User: The target is the phage antirepressor protein KilAC domain-containing protein from Paenibacillus.

Target sequence: MSQPQKYLSTSALAKELKLQAKDLFGTLQEKGFIDRDNDNWVLTDKGKEIGGILKTHPQHGTYIAWEENIKNELTATLEENKLINATALSQHF

Starting nanobody, numbered sequentially along the chain: QVKLEESGGGSVQTGGSLRLTCAASGRLSSDLAIGWFRQAPGKEREFVSGIRWSSGSTGYADSVKGRFTISRDNAKNTVDLQMNSLKPEDTAIYYCAAMNYNDGLGLPENYDYWGQGTQVTVSS

The predicted pose of the binder on its target:
């Protein structure tokens, strides 16, 4: 049984991935993990499946957070989408 | 590209009041949020209060709740922090900060733009 993990805001996660925060928000939206509702970000069912949670805190307000270890899975997911056909092409030599 | 300037700091006796103002200029988007943070000598910077520009939604640290009130003036592009019932432990440099995206108000790592700070000193 895994131990509780540290959670990171989307902005904090972006910094760990060496991305601009706006680029990570945009990528998560394009992949369907988060969506925009007026001035708020909302977490989709797909976002929950990859480890997103909605945190509500008296001092921090409501925001989307990600379990810290998700950064490896998120990176792999983005790279996998870019590499979908690389193996098929290499088989012709 | 947001510029921030704090004003209103100074010295006051315990139980007194001060009003801090953060003047914002530059590219102020609908996603803008303004936060107040403070740092006392030898301590880490801590969240005080924040406000979302478009919605007016606010957040407060437990240590200031009921004593401090954050408000905005869209016509002047300013955010005010009214500080009442001040205590010696409120002594710090107070920083105005801004972020261009909707994220947690109380997390300093979310803020990309920072003012120079204004000193607040509360004497016994």
């Amino acid at each position: 049984m895994s131990q509780p993990q540290k959670y990171l805001s989307t902005s904090a996660l972006a910094k760990e991935l060496k991305l601009q925060a706006k680029d990570l928000f945009g990528t998560l939206q394009e992949k369907g993990f988060i969506d925009r509702d007026n001035d708020n970000w909302v977490l989709t069912d797909k976002g929950k499946e990859i480890g997103g949670i909605l945190k509500t805190h008296p001092q921090h307000g409501t925001y989307i957070a990600w379990e810290e270890n998700i950064k490896n899975e998120l990176t792999a997911t983005l790279e996998e989408n870019k590499l979908i056909n690389a193996t098929a092409l290499s088989q012709h030599f | 590209q947001v510029k921030l300037e704090e004003s209103g700091g100074g010295s006051v006796q315990t139980g007194g009041s001060l009003r801090l103002t953060c003047a914002a200029s530059g590219r102020l988007s609908s996603d803008l949020a303004i936060g107040w943070f403070r740092q006392a000598p030898g301590k880490e910077r801590e969240f005080v209060s924040g406000i979302r520009w478009s919605s007016g939604s606010t957040g407060y640290a437990d240590s200031v709740k009921g004593r401090f009130t954050i408000s905005r003036d869209n016509a002047k592009n300013t955010v005010d922090l009214q500080m009442n019932s001040l205590k010696p432990e409120d002594t710090a440099i107070y920083y105005c900060a801004a972020m261009n995206y909707n994220d947690g108000l109380g997390l300093p790592e979310n803020y990309d733009y920072w003012g120079q700070g204004t000193q607040v000193t509360v004497s016994s």

Expert: All structures and effects on binding described here come from computation, not from experimental measurement.

User: What does Leu105→Lys do in the binder's CDR3 loop?

Expert: Predicted affinity decreases. Leu105 only grazes the target's His60, and the lysine variant cannot be placed reliably on the target. A charge may be unwelcome here, though such a light contact explains little. The starting design remains the reference.

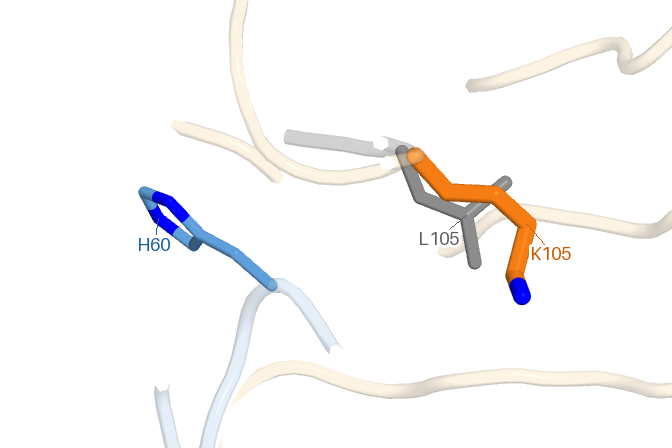
Leu105→Lys beside the target's His60, with the old side chain gray, the new one orange and target residues blue. These views use one predicted model apiece and draw its polar contacts as dashes; some don't hold up in repeat predictions, and the text doesn't count them.

User: What about Asn102→Phe, also in CDR3?

Expert: The modelled interaction gets stronger. Asn102 hydrogen-bonds to the backbone of the target's Asp39, whereas phenylalanine brushes the target's Phe25, Trp41, His60 and Thr62. A nonpolar ring plausibly suits these largely aromatic surroundings.

Other binder residues adjust too. Asp31 gains a hydrogen bond to Trp41, Phe47 settles against Gln59, Arg52 comes near the like-charged Arg36, and Tyr101 leaves Ala21. The benefit may therefore be spread across the interface. This design becomes the reference.

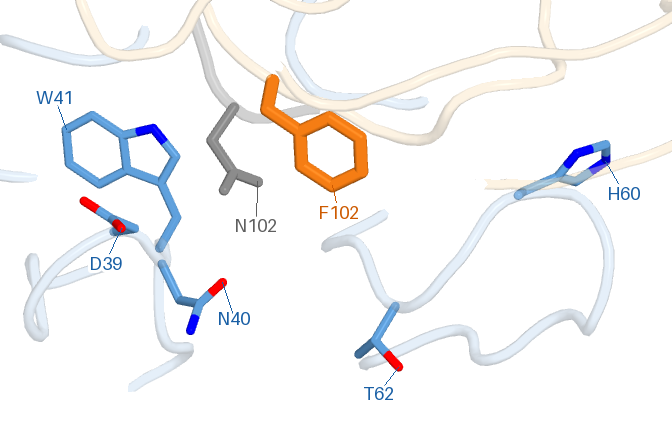
Asn102→Phe with the target's Asp39, Asn40, Trp41, His60 and Thr62.

User: And shortening a CDR3 side chain with Glu109→Asp?

Expert: Predicted binding is essentially unchanged. Both residues hydrogen-bond through their backbone to the target's Lys15, which needs no particular side chain. Aspartate also rests against the target's Ala12, with no clear benefit, so the reference keeps Glu109.

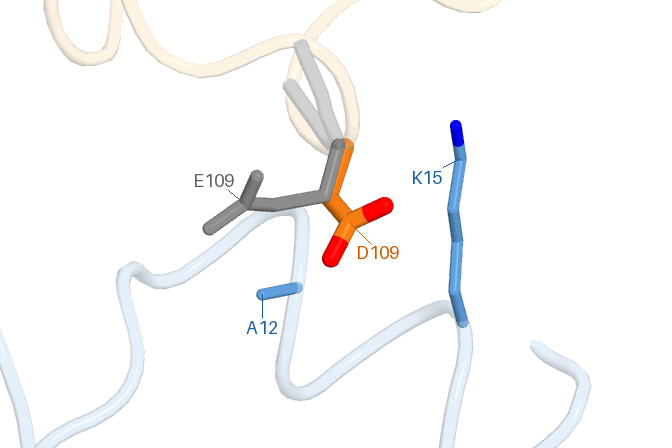
Glu109→Asp near the target's Ala12 and Lys15.

User: How does Tyr101→Trp in CDR3 fare?

Expert: It ranks lower. Tyr101 lies against Lys22 and Phe25 on a target helix, while the tryptophan variant has no dependable bound model. The larger double ring may fit that surface less well. Tyrosine stays.

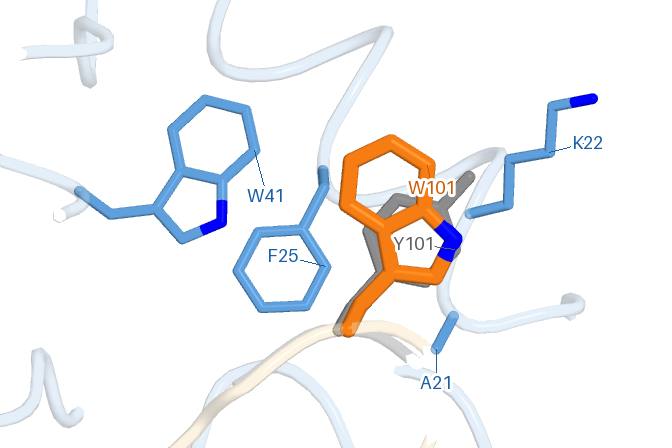
Tyr101→Trp with the target's Ala21, Lys22, Phe25 and Trp41.

User: What happens with Phe102→Tyr, Gly106→Ala and Leu107→Phe together in CDR3?

Expert: Predicted affinity falls sharply. In the reference, Phe102 makes its light contacts, Gly106 forms a backbone hydrogen bond to the target's His60, and Leu107 nestles against His60 and Tyr63. The variant's placement is uncertain. All three mutations add bulk and might crowd the loop, but none can be singled out, and none is kept.

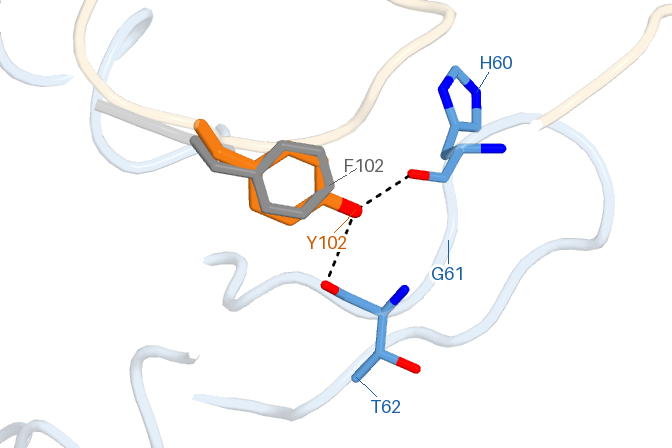
Phe102→Tyr from the combined variant, near the target's His60, Gly61 and Thr62.

User: And Phe102→Tyr by itself?

Expert: Predicted binding is reduced. Tyrosine forms a hydrogen bond to the backbone of the target's His60 in place of phenylalanine's light contacts. That bond may not repay the cost of taking a hydroxyl out of water. The drop is smaller than in the previous trial, suggesting that the mutations at 106 and 107, singly or jointly, add to the loss there. Phe102 stays.

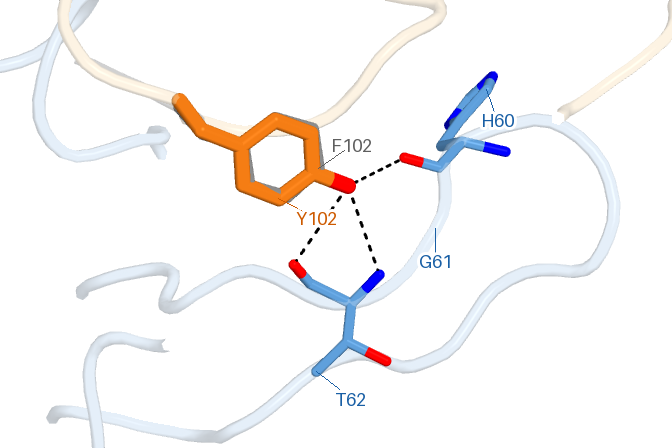
Phe102→Tyr alone, with the target's His60, Gly61 and Thr62.

User: Suppose Arg52→Glu in CDR2 is combined with Tyr101→Phe and Phe102→Tyr.

Expert: The modelled interaction gets much weaker, and no reliable binding arrangement emerges. Arg52 sits near the target's Arg36, so reversing its charge could look attractive. But it also hydrogen-bonds to the target's Asn40 and Asp39 backbone, and glutamate would bring a negative charge toward Asp39. Tyr101, lying against Lys22 and Phe25, loses its hydroxyl as well. Phe102→Tyr alone costs less, but the other two mutations cannot be separated. The reference holds.

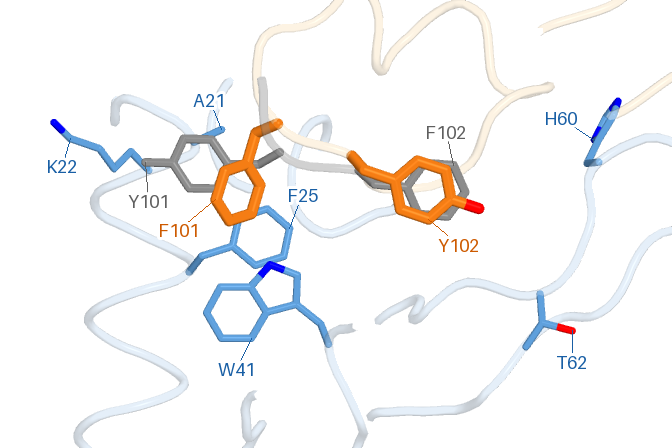
Tyr101→Phe and Phe102→Tyr with the target's Ala21, Lys22, Phe25, Trp41, His60 and Thr62.

User: What does Asp31→Ser do in CDR1?

Expert: Predicted affinity decreases steeply. Asp31 makes a salt bridge with the target's Arg36 and a hydrogen bond to Trp41. Serine is short and uncharged, so it cannot keep the salt bridge, which may be why this variant finds no clear position on the target. It is dropped.

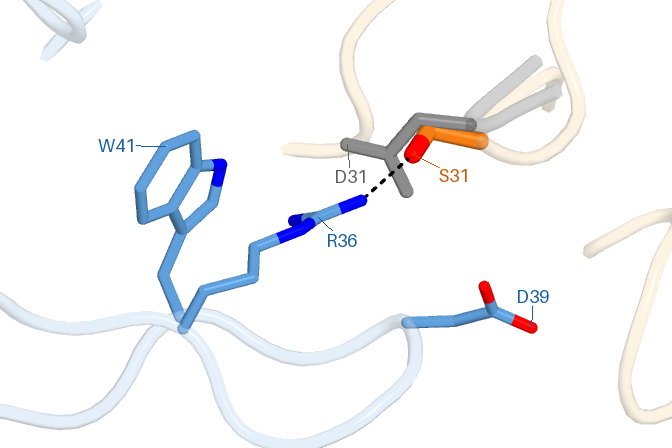
Asp31→Ser near the target's Arg36, Asp39 and Trp41.

User: How about a large residue there, Asp31→Trp?

Expert: This also ranks far lower, without a trustworthy bound model. Tryptophan could in principle stack against the target's Arg36 or Trp41, but it gives up aspartate's charge. With both a small and a large replacement faring poorly, the acid seems to matter in this reference, which keeps Asp31.

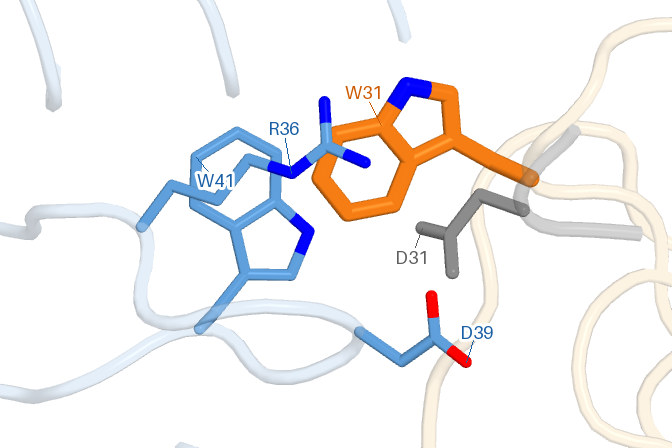
Asp31→Trp near the target's Arg36, Asp39 and Trp41.

User: What is the effect of Gly106→Glu in CDR3?

Expert: Predicted affinity falls. Gly106 hydrogen-bonds through its backbone to the target's His60, and with glutamate the complex is too uncertain to read. Glycine allows backbone shapes that other residues resist, so the loop may need that freedom. This would also fit the earlier combination containing Ala106. Glycine is retained.

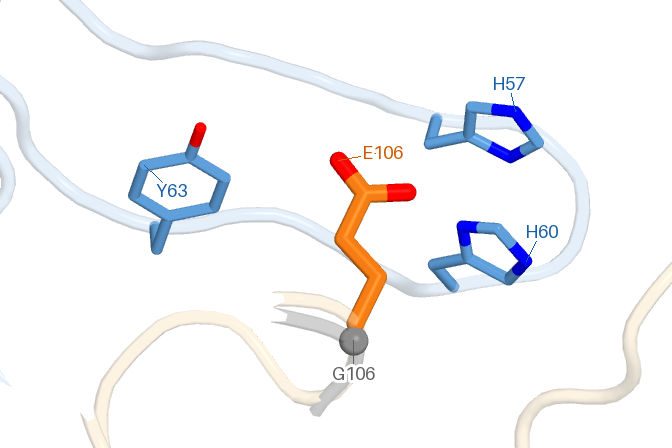
Gly106→Glu with the target's His57, His60 and Tyr63.

User: And reversing a CDR3 charge with Glu109→Arg?

Expert: Predicted binding is improved. Arginine keeps the backbone hydrogen bond to the target's Lys15, lies against Ala12 and adds a salt bridge with Glu16. The binder's Tyr101 also gains contact with Trp41. Since Asp109 reaches Ala12 without any benefit, the long reach and positive charge facing Glu16 are the likelier explanation. The reference now carries Phe102 and Arg109.

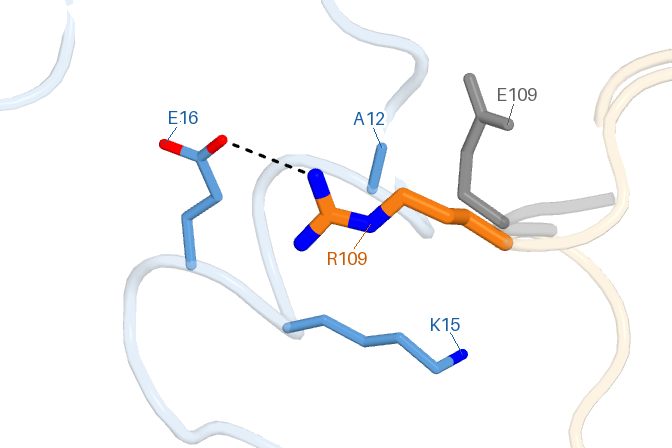
Glu109→Arg with the target's Ala12, Lys15 and Glu16.

User: What about its neighbour, Asn110→Asp?

Expert: Predicted affinity drops a long way. Asn110 hydrogen-bonds to the target's Ser9 and sits against Ser11, while the aspartate variant cannot be positioned with confidence. The shape is similar, but a hydrogen-bond donor is lost and a charge appears, which this version of the binder may accommodate poorly. The reference is unchanged.

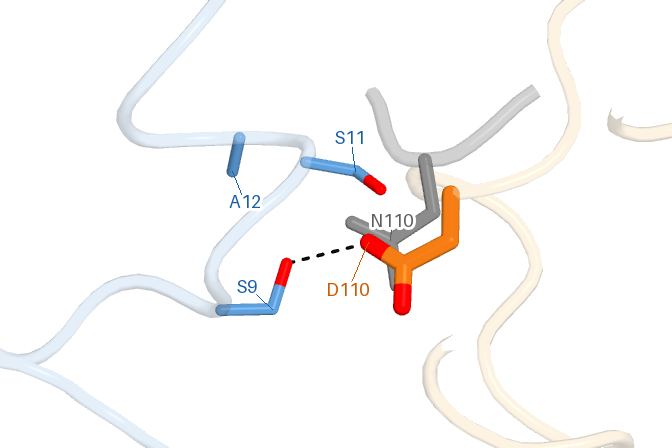
Asn110→Asp beside the target's Ser9, Ser11 and Ala12.

User: How does Gly104→Val in CDR3 turn out?

Expert: The modelled interaction gets far weaker. Gly104 just skims the target's His60 and Tyr63, and the valine variant yields no settled complex. A branched side chain could disturb the loop as it sits in this reference, but the contacts do not establish a cause. The mutation is not adopted.

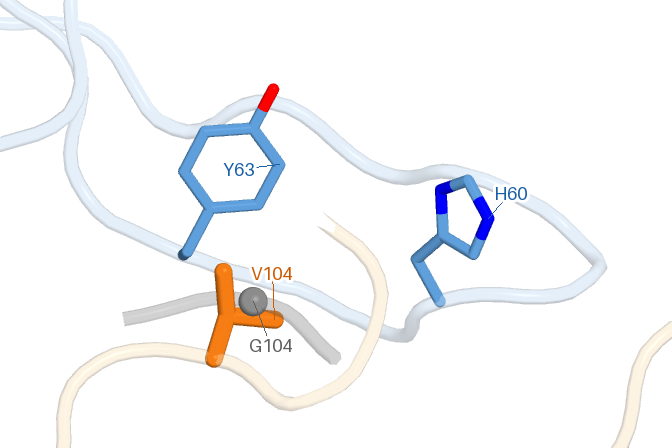
Gly104→Val near the target's His60 and Tyr63.

User: And Tyr111→Lys, further along CDR3?

Expert: It ranks much lower, and its bound position is unreliable. Tyr111 has only a glancing contact with the target's Lys15, too little to explain so large a loss. Lysine might be repelled by Lys15, or the ring might support the binder's own loop. Tyr111 stays.

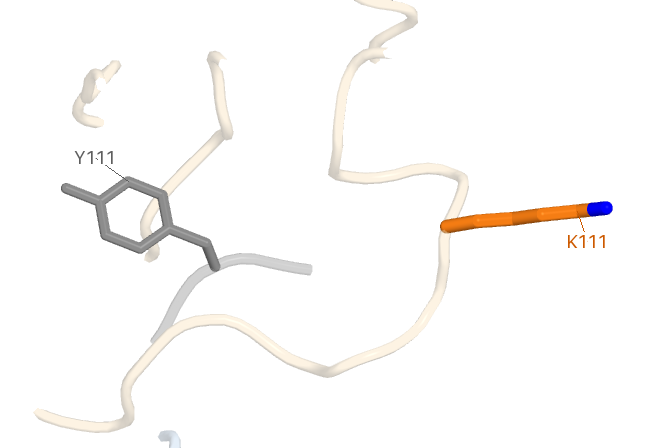
Tyr111→Lys, with the variant laid onto the reference's pose and no target residue close enough to draw.

User: What if Leu32→Pro in CDR1 is made together with Gly104→Val and Asn110→Asp?

Expert: Predicted affinity rises, even though Gly104→Val and Asn110→Asp each cause a large loss alone. Val104 now sits against the ring of the target's Tyr63, a natural partner for a nonpolar side chain. Asp110 keeps asparagine's hydrogen bond to Ser9 and its contact with Ser11. Position 32 has no steady target contact as either leucine or proline.

Elsewhere in the binder, Tyr101 regains Ala21, Asp31 loses its bonds to Arg36 and Trp41, and Arg52 loses its bond to Asn40. Proline may reshape CDR1 and change how the binder sits, but it is not tested alone, so the gain belongs to the combination. All three mutations join the reference.

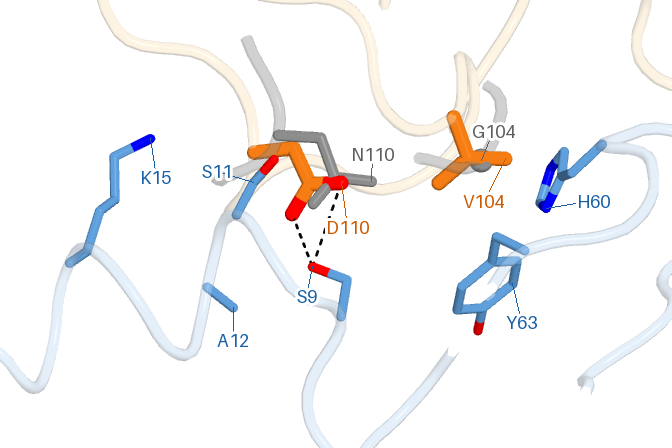
Asn110→Asp and Gly104→Val with the target's Ser9, Ser11, Ala12, Lys15, His60 and Tyr63.

User: On that reference, what does Tyr101→Met do?

Expert: Predicted binding is greatly reduced, which the contacts alone do not explain. Methionine keeps tyrosine's contacts with the target's Ala21, Lys22 and Phe25 and adds Trp41, while the binder's Asp31 recovers its salt bridge with Arg36. A flexible chain may simply fit less snugly than a flat ring. Given the tryptophan result, the site seems to favor tyrosine's particular size and shape, and Tyr101 stays.

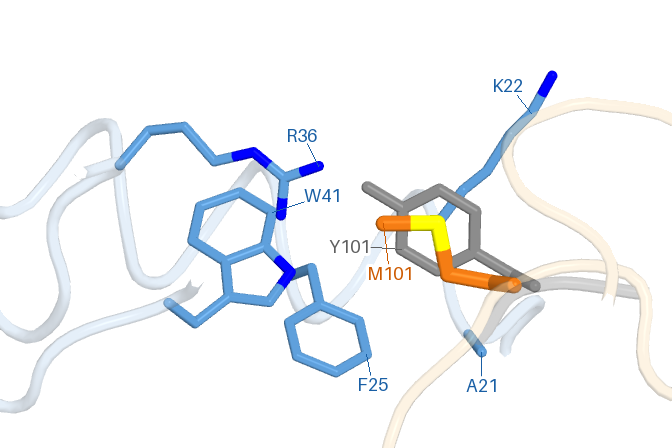
Tyr101→Met with the target's Ala21, Lys22, Phe25, Arg36 and Trp41.

User: How do Phe102→Trp, Val104→Ile and Tyr111→Thr fare together?

Expert: Predicted affinity decreases markedly, with no credible placement on the target. In the reference, Phe102 lightly meets the target's Phe25, Val104 rests against Tyr63, and Tyr111 makes a backbone hydrogen bond to Lys15. Enlarging the first two may crowd the interface, and removing the ring at 111 may loosen the loop, but their shares are unknown. None is carried forward.

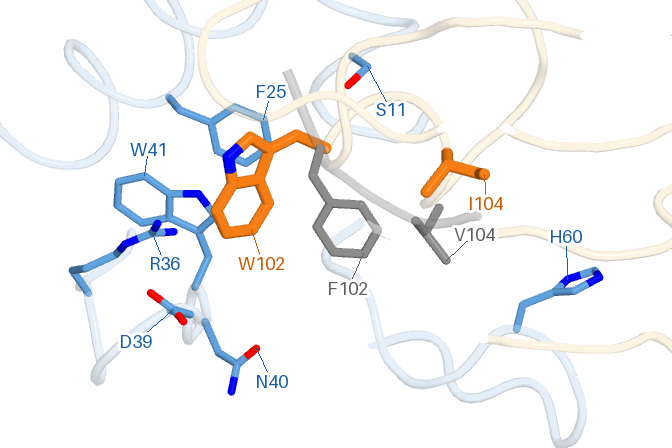
Val104→Ile and Phe102→Trp, laid onto the reference's pose, with the target's Ser11, Phe25, Arg36, Asp39, Asn40, Trp41 and His60.

User: What about Asp112→Thr in CDR3?

Expert: The modelled interaction gets weaker. Asp112 forms a salt bridge with the target's Lys15, whereas neutral threonine makes only faint contact with it. Losing the charge pair is the probable cause, and the reference keeps Asp112.

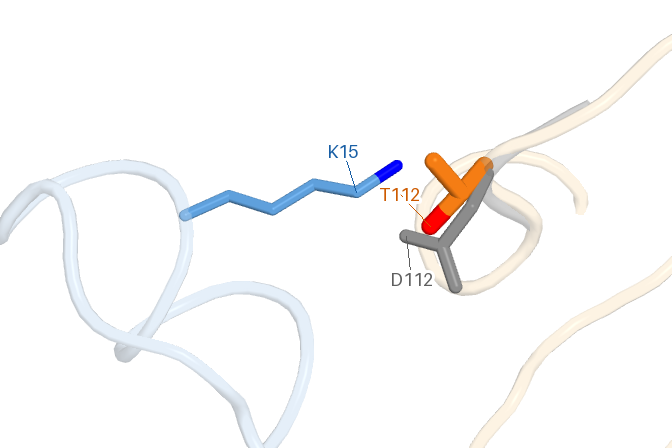
Asp112→Thr beside the target's Lys15.

User: Which design is best overall, and what does this target want from a binder?

Expert: The best design carries Leu32→Pro, Asn102→Phe, Gly104→Val, Glu109→Arg and Asn110→Asp. It ranks far higher than the start, with a moderately confident predicted interface.

Its sequence: QVKLEESGGGSVQTGGSLRLTCAASGRLSSDPAIGWFRQAPGKEREFVSGIRWSSGSTGYADSVKGRFTISRDNAKNTVDLQMNSLKPEDTAIYYCAAMNYFDVLGLPRDYDYWGQGTQVTVSS

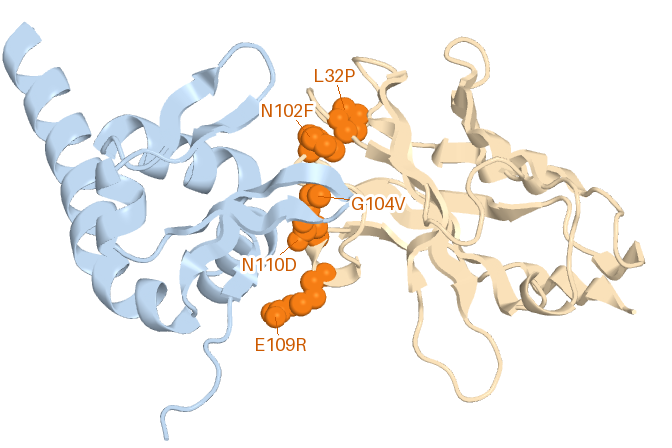
The whole final complex, with the target pale blue, the binder pale orange and side chains that differ from the start as orange spheres.

The predictions favor an interface carried mainly by CDR3. Its nonpolar part has Tyr101 against the target's Ala21, Lys22 and Phe25, phenylalanine at 102 near Phe25, and Val104 and Leu107 against Tyr63. Its charged part pairs a long, positive residue at 109 with the target's Glu16, despite the nearby Lys6, and an acid at 112 with Lys15. The backbones of the binder's 109 and 111 also hydrogen-bond to Lys15.

Small polar side chains meet the target's serines: Asp110 bonds to Ser9, and Asp103 to Ser11 and the backbone of Thr10 and Ser11. Outside CDR3, Arg52 bonds to the backbone of the target's Asp39, and the framework's Asp62 to Gln59. Asp103 and Asp62 are never mutated, so their importance rests on modelled contacts alone.

The predictions disfavor tryptophan or methionine at 101, tyrosine at 102, lysine at 105 or 111, glutamate at 106 and threonine at 112. Replacing Asp31 is costly while it pairs with the target's Arg36, although the best design does without that bridge. Val104 and Asp110 are favored only as a set with Pro32, so neither should be introduced alone.